# Tuning a nanobody against a flavin oxidoreductase

The target, a flavin oxidoreductase from Bacillales: MVDDKSFRDVLGRWVTGVAVITTVWKDQVHGMTDNAVMSVSLKPPLILISIDEKASMLAKVRAANNFAVSILSSEQKALSQHFAGQRQSKETVDFDGFMGWPVIKNALAYIACKVHDARQAGDHVLFLGEVEHLWARSGRPLIFYQGRYHALQDMEDKK

The starting binder, a 124-residue nanobody: QVKLEESGGGLVQAGGSLRLSCAASERISGPLAMAWFRQAPGAEREFVAVIMLLTGNTYYADSVKGRFTISRDNAKVTVYLQMNNLKREDTAVYFCAVSTKVTRSRDPNKYSYWGQGTQVTVSS

Here is the predicted structure of the unmutated complex.
Amino acid sequence: MVDDKSFRDVLGRWVTGVAVITTVWKDQVHGMTDNAVMSVSLKPPLILISIDEKASMLAKVRAANNFAVSILSSEQKALSQHFAGQRQSKETVDFDGFMGWPVIKNALAYIACKVHDARQAGDHVLFLGEVEHLWARSGRPLIFYQGRYHALQDMEDKK
Amino acid sequence: QVKLEESGGGLVQAGGSLRLSCAASERISGPLAMAWFRQAPGAEREFVAVIMLLTGNTYYADSVKGRFTISRDNAKVTVYLQMNNLKREDTAVYFCAVSTKVTRSRDPNKYSYWGQGTQVTVSS
Repeated sequence: MVDDKSFRDVLGRWVTGVAVITTVWKDQVHGMTDNAVMSVSLKPPLILISIDEKASMLAKVRAANNFAVSILSSEQKALSQHFAGQRQSKETVDFDGFMGWPVIKNALAYIACKVHDARQAGDHVLFLGEVEHLWARSGRPLIFYQGRYHALQDMEDKK
Repeated sequence: QVKLEESGGGLVQAGGSLRLSCAASERISGPLAMAWFRQAPGAEREFVAVIMLLTGNTYYADSVKGRFTISRDNAKVTVYLQMNNLKREDTAVYFCAVSTKVTRSRDPNKYSYWGQGTQVTVSS
């Protein structure tokens, strides 16, 4: 039987970027940190996000039928911790608009989606998002590995 | 910075219709809500309608409910105000306003960017 600690430890070897999922529900912007983002299809353009069934964001994405993905830059660790619930702050987060979708200001990239489909998968719901708009800038990503945040390092620097 | 361009104002007889347009410039600090306000001579700026760009949810001043419809173009950051059954008291300069936050506030101070306005004159 696979225990939760072993599952997390092994899966932590799979390095990811970090994103904040955003939507609007009851006239307020809501966000949640998520590193379970995957490219799915080019035609139609689809991505996948995974949301814990216990997360309050689940009902909000279902009701809104829309979401955005903000891929975070290396300078945005604190924002990631905020939307992961690791920091309790009453300070206003600086959201921006991207074609009407709420996004994290100054992020590395935006993906604006309409919900294409949703499927229960164990204790998570997988949302397929059909991509309506994309934007990116140059910059360095926020990295997640073995449960910790890291910065990208070029291999050539090791001479 | 967001720039707003209004169009569609003019002179119309009472009972008539007009459609106003407001286009926001694309790019970095985009709107999340767009609203119409109006200002008659000697009066304070009055809320007319607001739309949440993502959801399409709309809210109206009581004085225009059932006569005016705010709508959006899903393909771009553009909103419209369809004004039907116009009355003399609807005569005003109409302003498009943008918030970079999700808001349904009727307070003009909650809106970050404003157009120059378009005149609507309703004659008898």

Nothing here is measured: every structure and outcome is a prediction. Numbering runs sequentially along each chain, without an antibody scheme, and swaps are always in the binder.

The nanobody starts on two stretches of the target: V24 to V29, including the acidic loop residue D27, and D96 to P102, where a strand turns into a loop. Target N66 also contributes. Binder loop CDR1 lies along the second stretch, CDR3 meets the first, and CDR2 spans both. This design is our first running best.

## 1. Y59L and V102D

Problem: Y59 in CDR2 hydrogen-bonds to target D27, and V102 in CDR3 packs against target V24, D27 and V29. Quick sanity check on Y59L with V102D: predicted gain, loss, or wash?

Solution: A large loss, with no reliable pose. Leucine cannot make the hydrogen bond, and aspartate probably suits neither the greasy valines nor the like charge of D27.

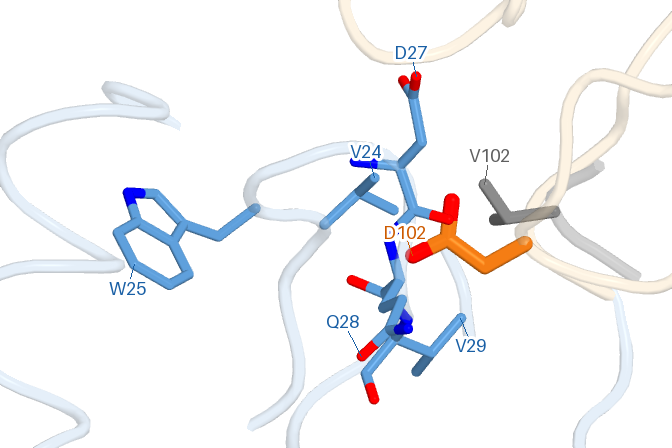
V102D, overlaid on the earlier pose near target V24, D27 and V29, with the old side chain gray, the new orange and the target blue. Here and below, any dashes link polar atoms that lie close in one sampled model; the discussion ignores those that don't recur across predictions.

## 2. L54V and Y59K

Problem: L54 in CDR2 rests on target T23, V24, N66, W101 and P102, while Y59 bonds to target D27. Do L54V and Y59K improve complementarity?

Solution: Yes, predicted binding improves, and this mutant becomes the running best. V54 keeps leucine's partners except T23, K59 finds no lasting partner, and binder L53 settles against target G100. The loop may seat better, though the contacts do not clearly explain the gain.

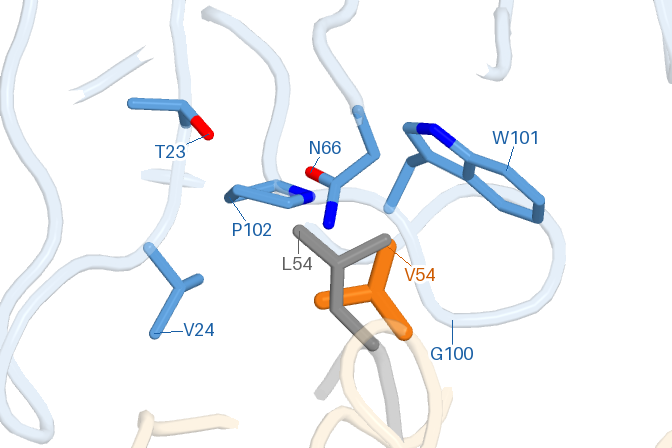
L54V beside target V24, N66, W101 and P102.

## 3. P31T, L32W and R104L

Problem: In CDR1, P31 grazes target G97 and G100, and L32 packs against both and target P102. R104 in CDR3 forms a salt bridge with target D27. Do P31T, L32W and R104L make the binder stickier?

Solution: No, it is predicted to be far less sticky, and its placement becomes uncertain. Tryptophan may be too bulky against the target backbone, and leucine cannot pair with an acid.

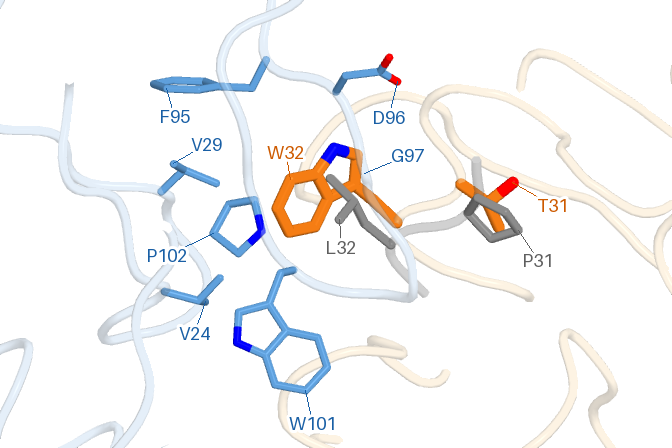
L32W and P31T near target D96, G97 and P102.

## 4. L53R, V54L and V102Y

Problem: Binder L53 touches target G100, V54 covers target V24, N66, W101 and P102, and V102 meets target V24, D27 and V29. If I may ask, do L53R, V54L and V102Y weaken the hold?

Solution: Yes, the predicted hold is reduced. R53 adds target M99, Y102 keeps valine's partners, and L54 loses V24 and P102. Binder K101 gains a salt bridge to target D94, but binder G30 loses its backbone bond to target D96, and framework V77 leaves M99. The extra bulk may shift the binder.

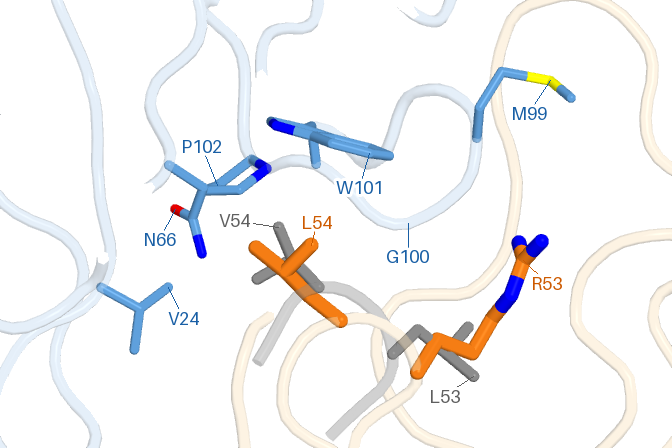
V54L and L53R near target N66, M99, G100 and W101.

## 5. K59Y and R104T

Problem: Binder K59 has no regular partner, while R104 pairs with target D27. Are K59Y and R104T a predicted gain, loss, or wash?

Solution: A large loss. Y59 regains its hydrogen bond to D27, but T104 merely touches that acid, and binder G30 lets go of target D96. Losing the salt bridge plausibly matters here, although neither swap is tested alone.

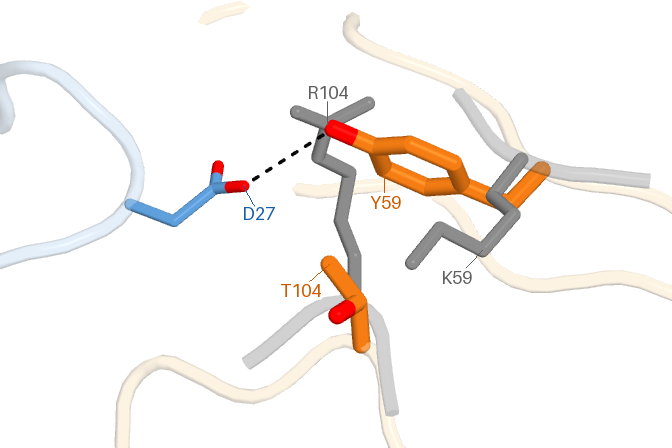
R104T and K59Y around target D27.

## 6. G30N and L53D

Problem: The backbone of G30 in CDR1 hydrogen-bonds to target D96 and G97, and binder L53 leans on target G100. Do G30N and L53D improve the fit?

Solution: No, predicted binding worsens sharply, and no trustworthy pose emerges. Asparagine may disturb a backbone shape that glycine adopts easily, while aspartate puts a charge where leucine was packing.

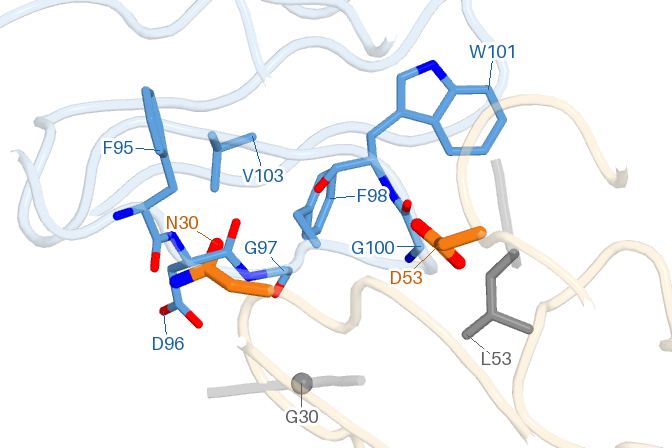
G30N and L53D, overlaid on the earlier pose near target D96, G97 and G100.

## 7. P31V and V102P

Problem: Binder P31 brushes target G97 and G100, and V102 sits against target V24, D27 and V29. Is the mutant with P31V and V102P stickier?

Solution: No, it is computed to be less sticky. V31 touches as lightly as proline, and P102 even adds target Q28, so the contacts leave the loss unexplained. Removing one proline and adding another may change the loops' preferred shapes.

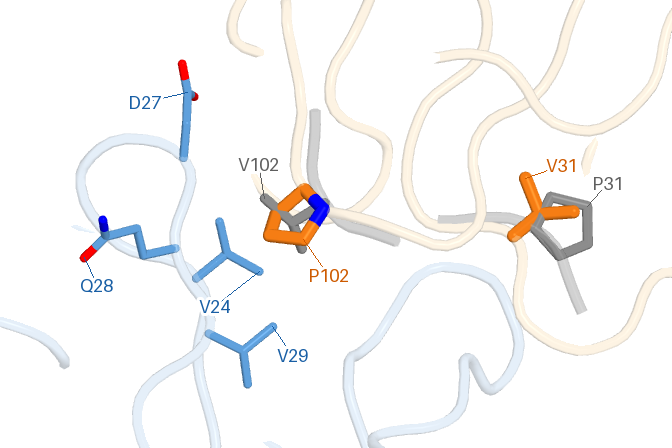
V102P and P31V, with target V24, D27, Q28 and V29.

## 8. K59Y and T100K

Problem: Neither binder K59 nor T100 in CDR3 keeps a consistent target contact. Do K59Y and T100K loosen the hold?

Solution: No, the predicted hold becomes much firmer, making this the running best. K100 forms a salt bridge with target D96, and Y59 bonds to target D27. Binder G30 gives up D96, but binder R27 and S29 now pair backbones with target M99 and G97, respectively. Since K59Y also appears in the losing mutant 5, lysine reaching an acid is an attractive explanation, though its share is not isolated.

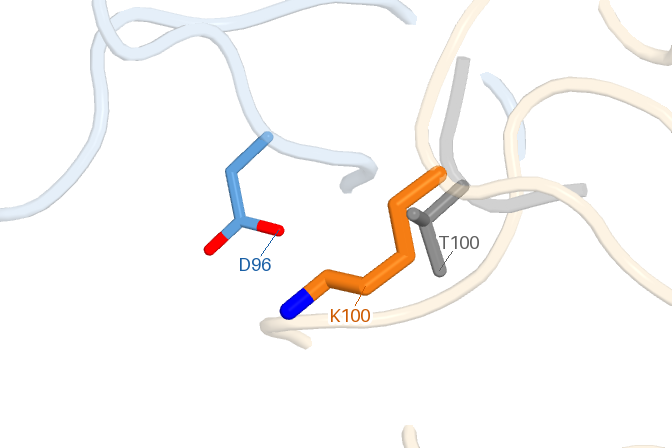
T100K beside target D96.

## 9. L53H and V102F

Problem: Binder L53 packs against target G100, and V102 against target V24, D27 and V29. A quick check on L53H with V102F: predicted gain, loss, or wash?

Solution: A large loss, with no dependable pose. Both swaps bring rigid rings, which may fit these surfaces less well than branched aliphatic side chains.

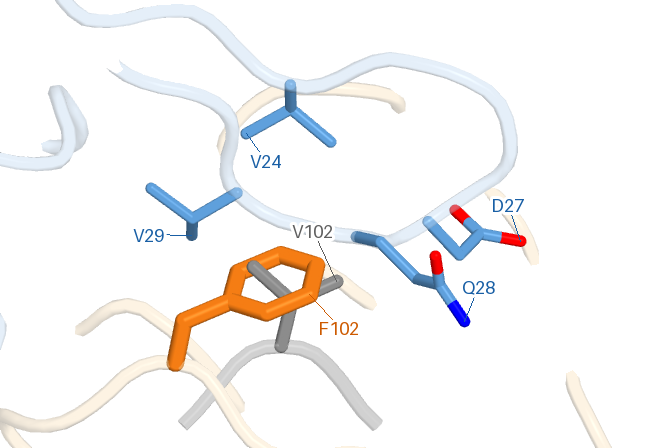
V102F near target V24, D27 and V29.

## 10. R27K, L32F and Y59S

Problem: R27 in CDR1 pairs with target M99 and bonds to the backbone of target L134. Binder L32 covers target D96, G97 and P102, and Y59 bonds to target D27. Do R27K, L32F and Y59S improve complementarity?

Solution: No, modelled binding worsens. F32 adds target F95, but K27 keeps only M99, and S59 falls short of D27. Binder K100 loses its salt bridge, and the backbone of binder V54 its bond to target N66. The lost polar links probably outweigh the added packing.

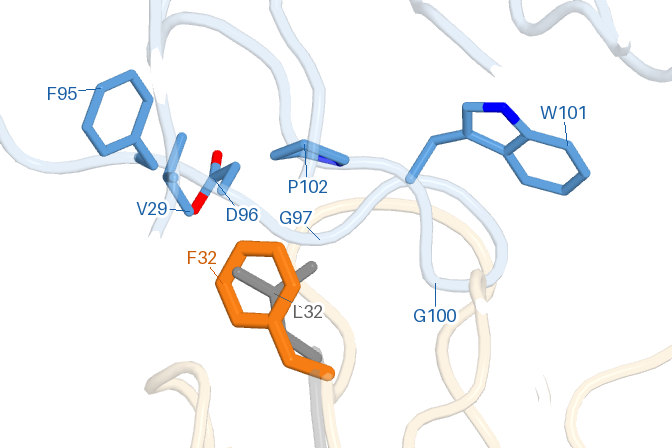
L32F among target F95, D96, G97 and P102.

## 11. I28L and G30D

Problem: I28 in CDR1 nestles against target F98, Y110 and W135, and binder G30 pairs backbones with target G97. Do I28L and G30D make the binder stickier?

Solution: No, it is predicted to be much less sticky. D30 keeps the G97 bond and adds contacts with target F98 and M99, but L28 leaves the aromatic patch, and binder R27 and S29 lose their backbone pairing. Either swap could be pushing CDR1 out of alignment.

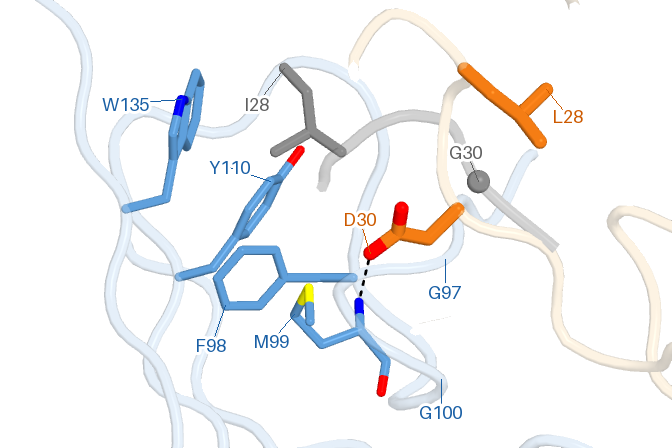
G30D and I28L near target G97, F98, M99, Y110 and W135.

## 12. L32N and M52T

Problem: Binder L32 lies over target D96, G97 and P102, while M52 in CDR2 skims target D27. May I ask whether L32N and M52T reduce the hold?

Solution: Yes, the predicted hold drops steeply, and the pose is in doubt. Asparagine is near leucine's size but polar, which suggests that position 32 needs a nonpolar surface, though M52T may share the blame.

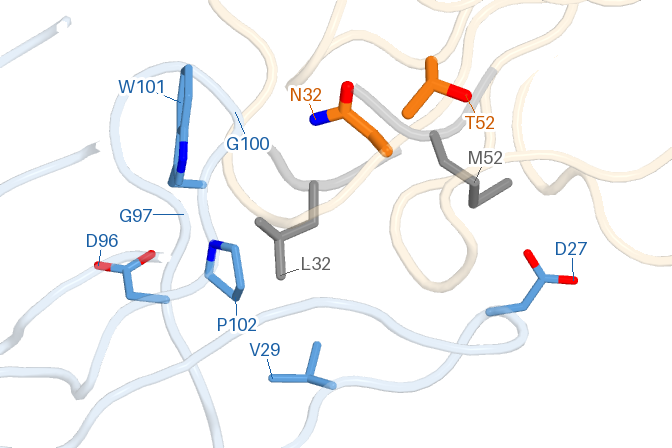
L32N and M52T near target D27, D96, G97 and P102.

## 13. L32F and V102W

Problem: Binder L32 again covers target D96, G97 and P102, and V102 meets target V24, D27 and V29. Are L32F and V102W a predicted gain, loss, or wash?

Solution: A large loss, without a credible pose. F32 still docks in mutant 10, so tryptophan's bulk, alone or combined with it, is the likelier trouble.

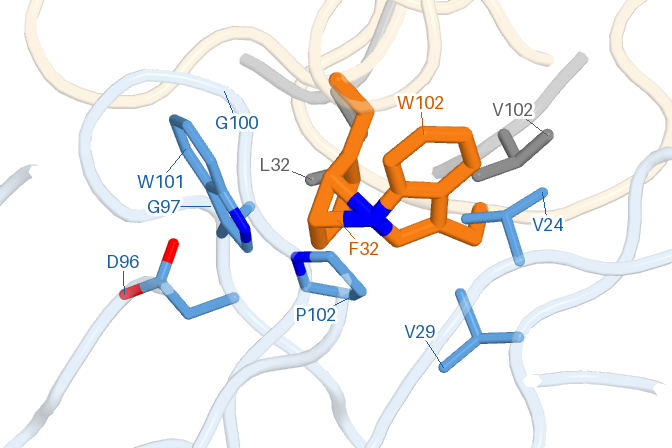
L32F and V102W near target V24, V29, G97 and P102.

## 14. G30L and L32F

Problem: Binder G30 bonds to the backbone of target G97, which L32 also touches, along with target D96 and P102. Do G30L and L32F improve the fit?

Solution: No, computed binding is far worse, and the binder cannot be placed reliably. Enlarging both residues may keep CDR1 from lying close to the target strand.

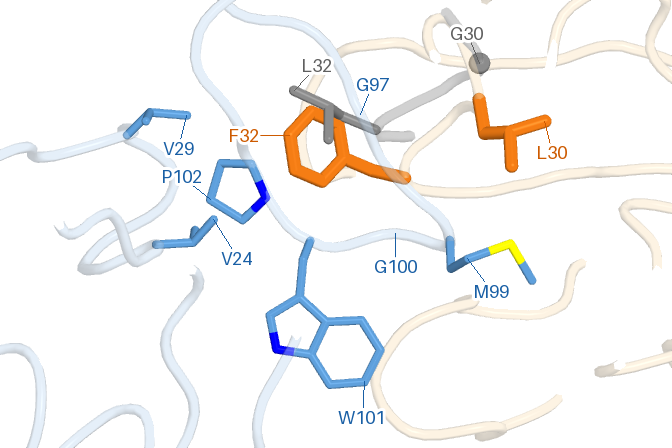
L32F and G30L near target G97, M99, G100 and P102.

## 15. S29R, G30L and L32G

Problem: Binder S29 hydrogen-bonds to target D96 and, like G30, pairs backbones with target G97. L32 packs alongside. Do S29R, G30L and L32G make the binder stickier?

Solution: No, it is predicted to be far less sticky, with no convincing pose. Arginine could in principle pair with D96, but these swaps probably crowd the backbone pairing while stripping away leucine's packing.

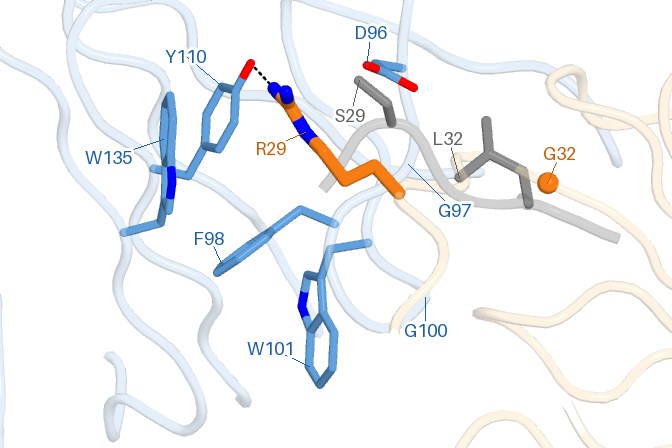
S29R and L32G near target D96, G97 and F98.

## 16. G30R, P31I and R104Y

Problem: Binder G30 bonds to target G97, P31 grazes target G97 and G100, and R104 now only brushes target D27. Do G30R, P31I and R104Y weaken the hold?

Solution: Yes, the predicted hold is greatly reduced, and the pose is unresolved. With R104 so lightly engaged, disruption of CDR1's glycine-proline pair seems the likelier cause.

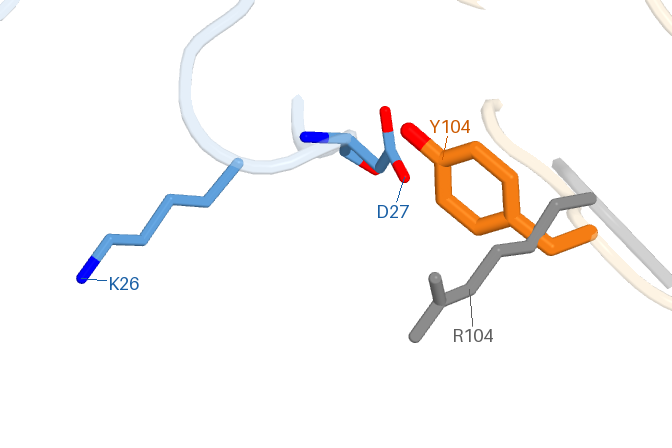
R104Y, overlaid on the earlier pose beside target K26 and D27.

## 17. A33T, M52I and T58A

Problem: Binder M52 skims target D27, while A33 in CDR1 and T58 in CDR2 have no persistent target partners. One quick check on A33T, M52I and T58A: predicted gain, loss, or wash?

Solution: A gain, and this mutant becomes the running best. I52 packs against D27, while T33 and A58 stay clear of the target. The stiffer, branched isoleucine may fit more snugly, but the other swaps could help by shaping the loops.

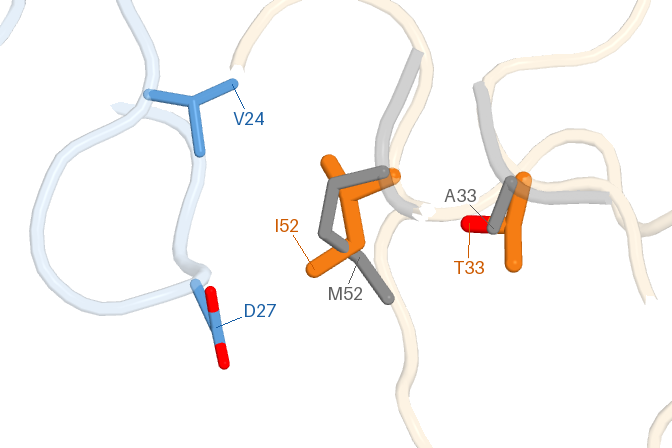
M52I and A33T near target V24 and D27.

## 18. V54L and S112D

Problem: Binder V54 rests on target V24, N66, W101 and P102, and S112 in CDR3 has no stable target contact. Do V54L and S112D improve complementarity?

Solution: No, predicted binding is about unchanged, and the running best stays. L54 adds target T23, and D112 remains off the interface. Position 54 apparently accepts either side chain, which cautions against crediting L54V alone for mutant 2.

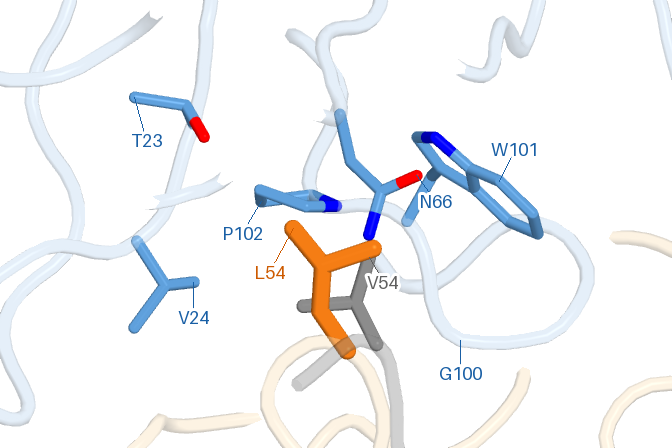
V54L beside target T23, V24, N66, W101 and P102.

## What this target wants

The overall best is mutant 17: QVKLEESGGGLVQAGGSLRLSCAASERISGPLTMAWFRQAPGAEREFVAVIILVTGNAYYADSVKGRFTISRDNAKVTVYLQMNNLKREDTAVYFCAVSKKVTRSRDPNKYSYWGQGTQVTVSS

It carries A33T, M52I, L54V, T58A and T100K, with Y59 restored. Its pose is confidently modelled, and it is predicted to bind far better than the start.

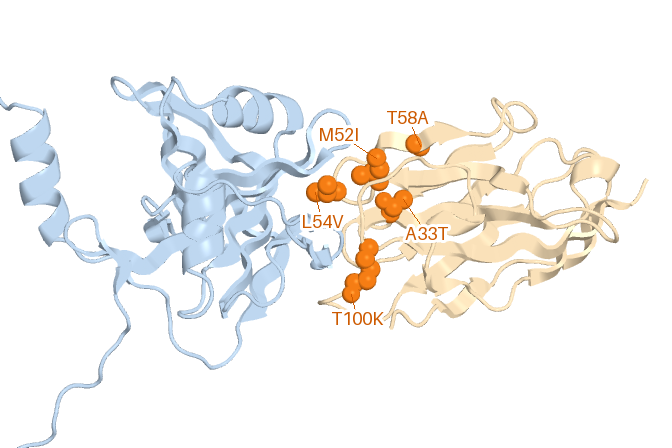
The final complex, with the target pale blue, the binder pale orange and side chains differing from the start as orange spheres.

The predictions favor a CDR1 that pairs backbones with the target: binder R27 with target M99, and binder S29 and G30 with target G97. They favor keeping glycine at 30 and proline at 31, with binder I28 against target F98, Y110 and W135, and binder L32 over target G97 and P102.

The target's acids favor complementary partners: binder K100 and S29 for D96, and binder N57 and Y59 for D27. Elsewhere, modest nonpolar side chains fare best: binder I52 against target D27, L53 on target G100, valine or leucine at 54 over target V24 and W101, and V102 on target V24 and V29.

The predictions discourage aromatic rings at binder positions 32 and 102, a polar residue at 32, charges at 53 or 102, and any side chain at 30. Because these swaps all come with others, each warning is an inference. Added contacts tend not to pay when existing hydrogen bonds and salt bridges are lost.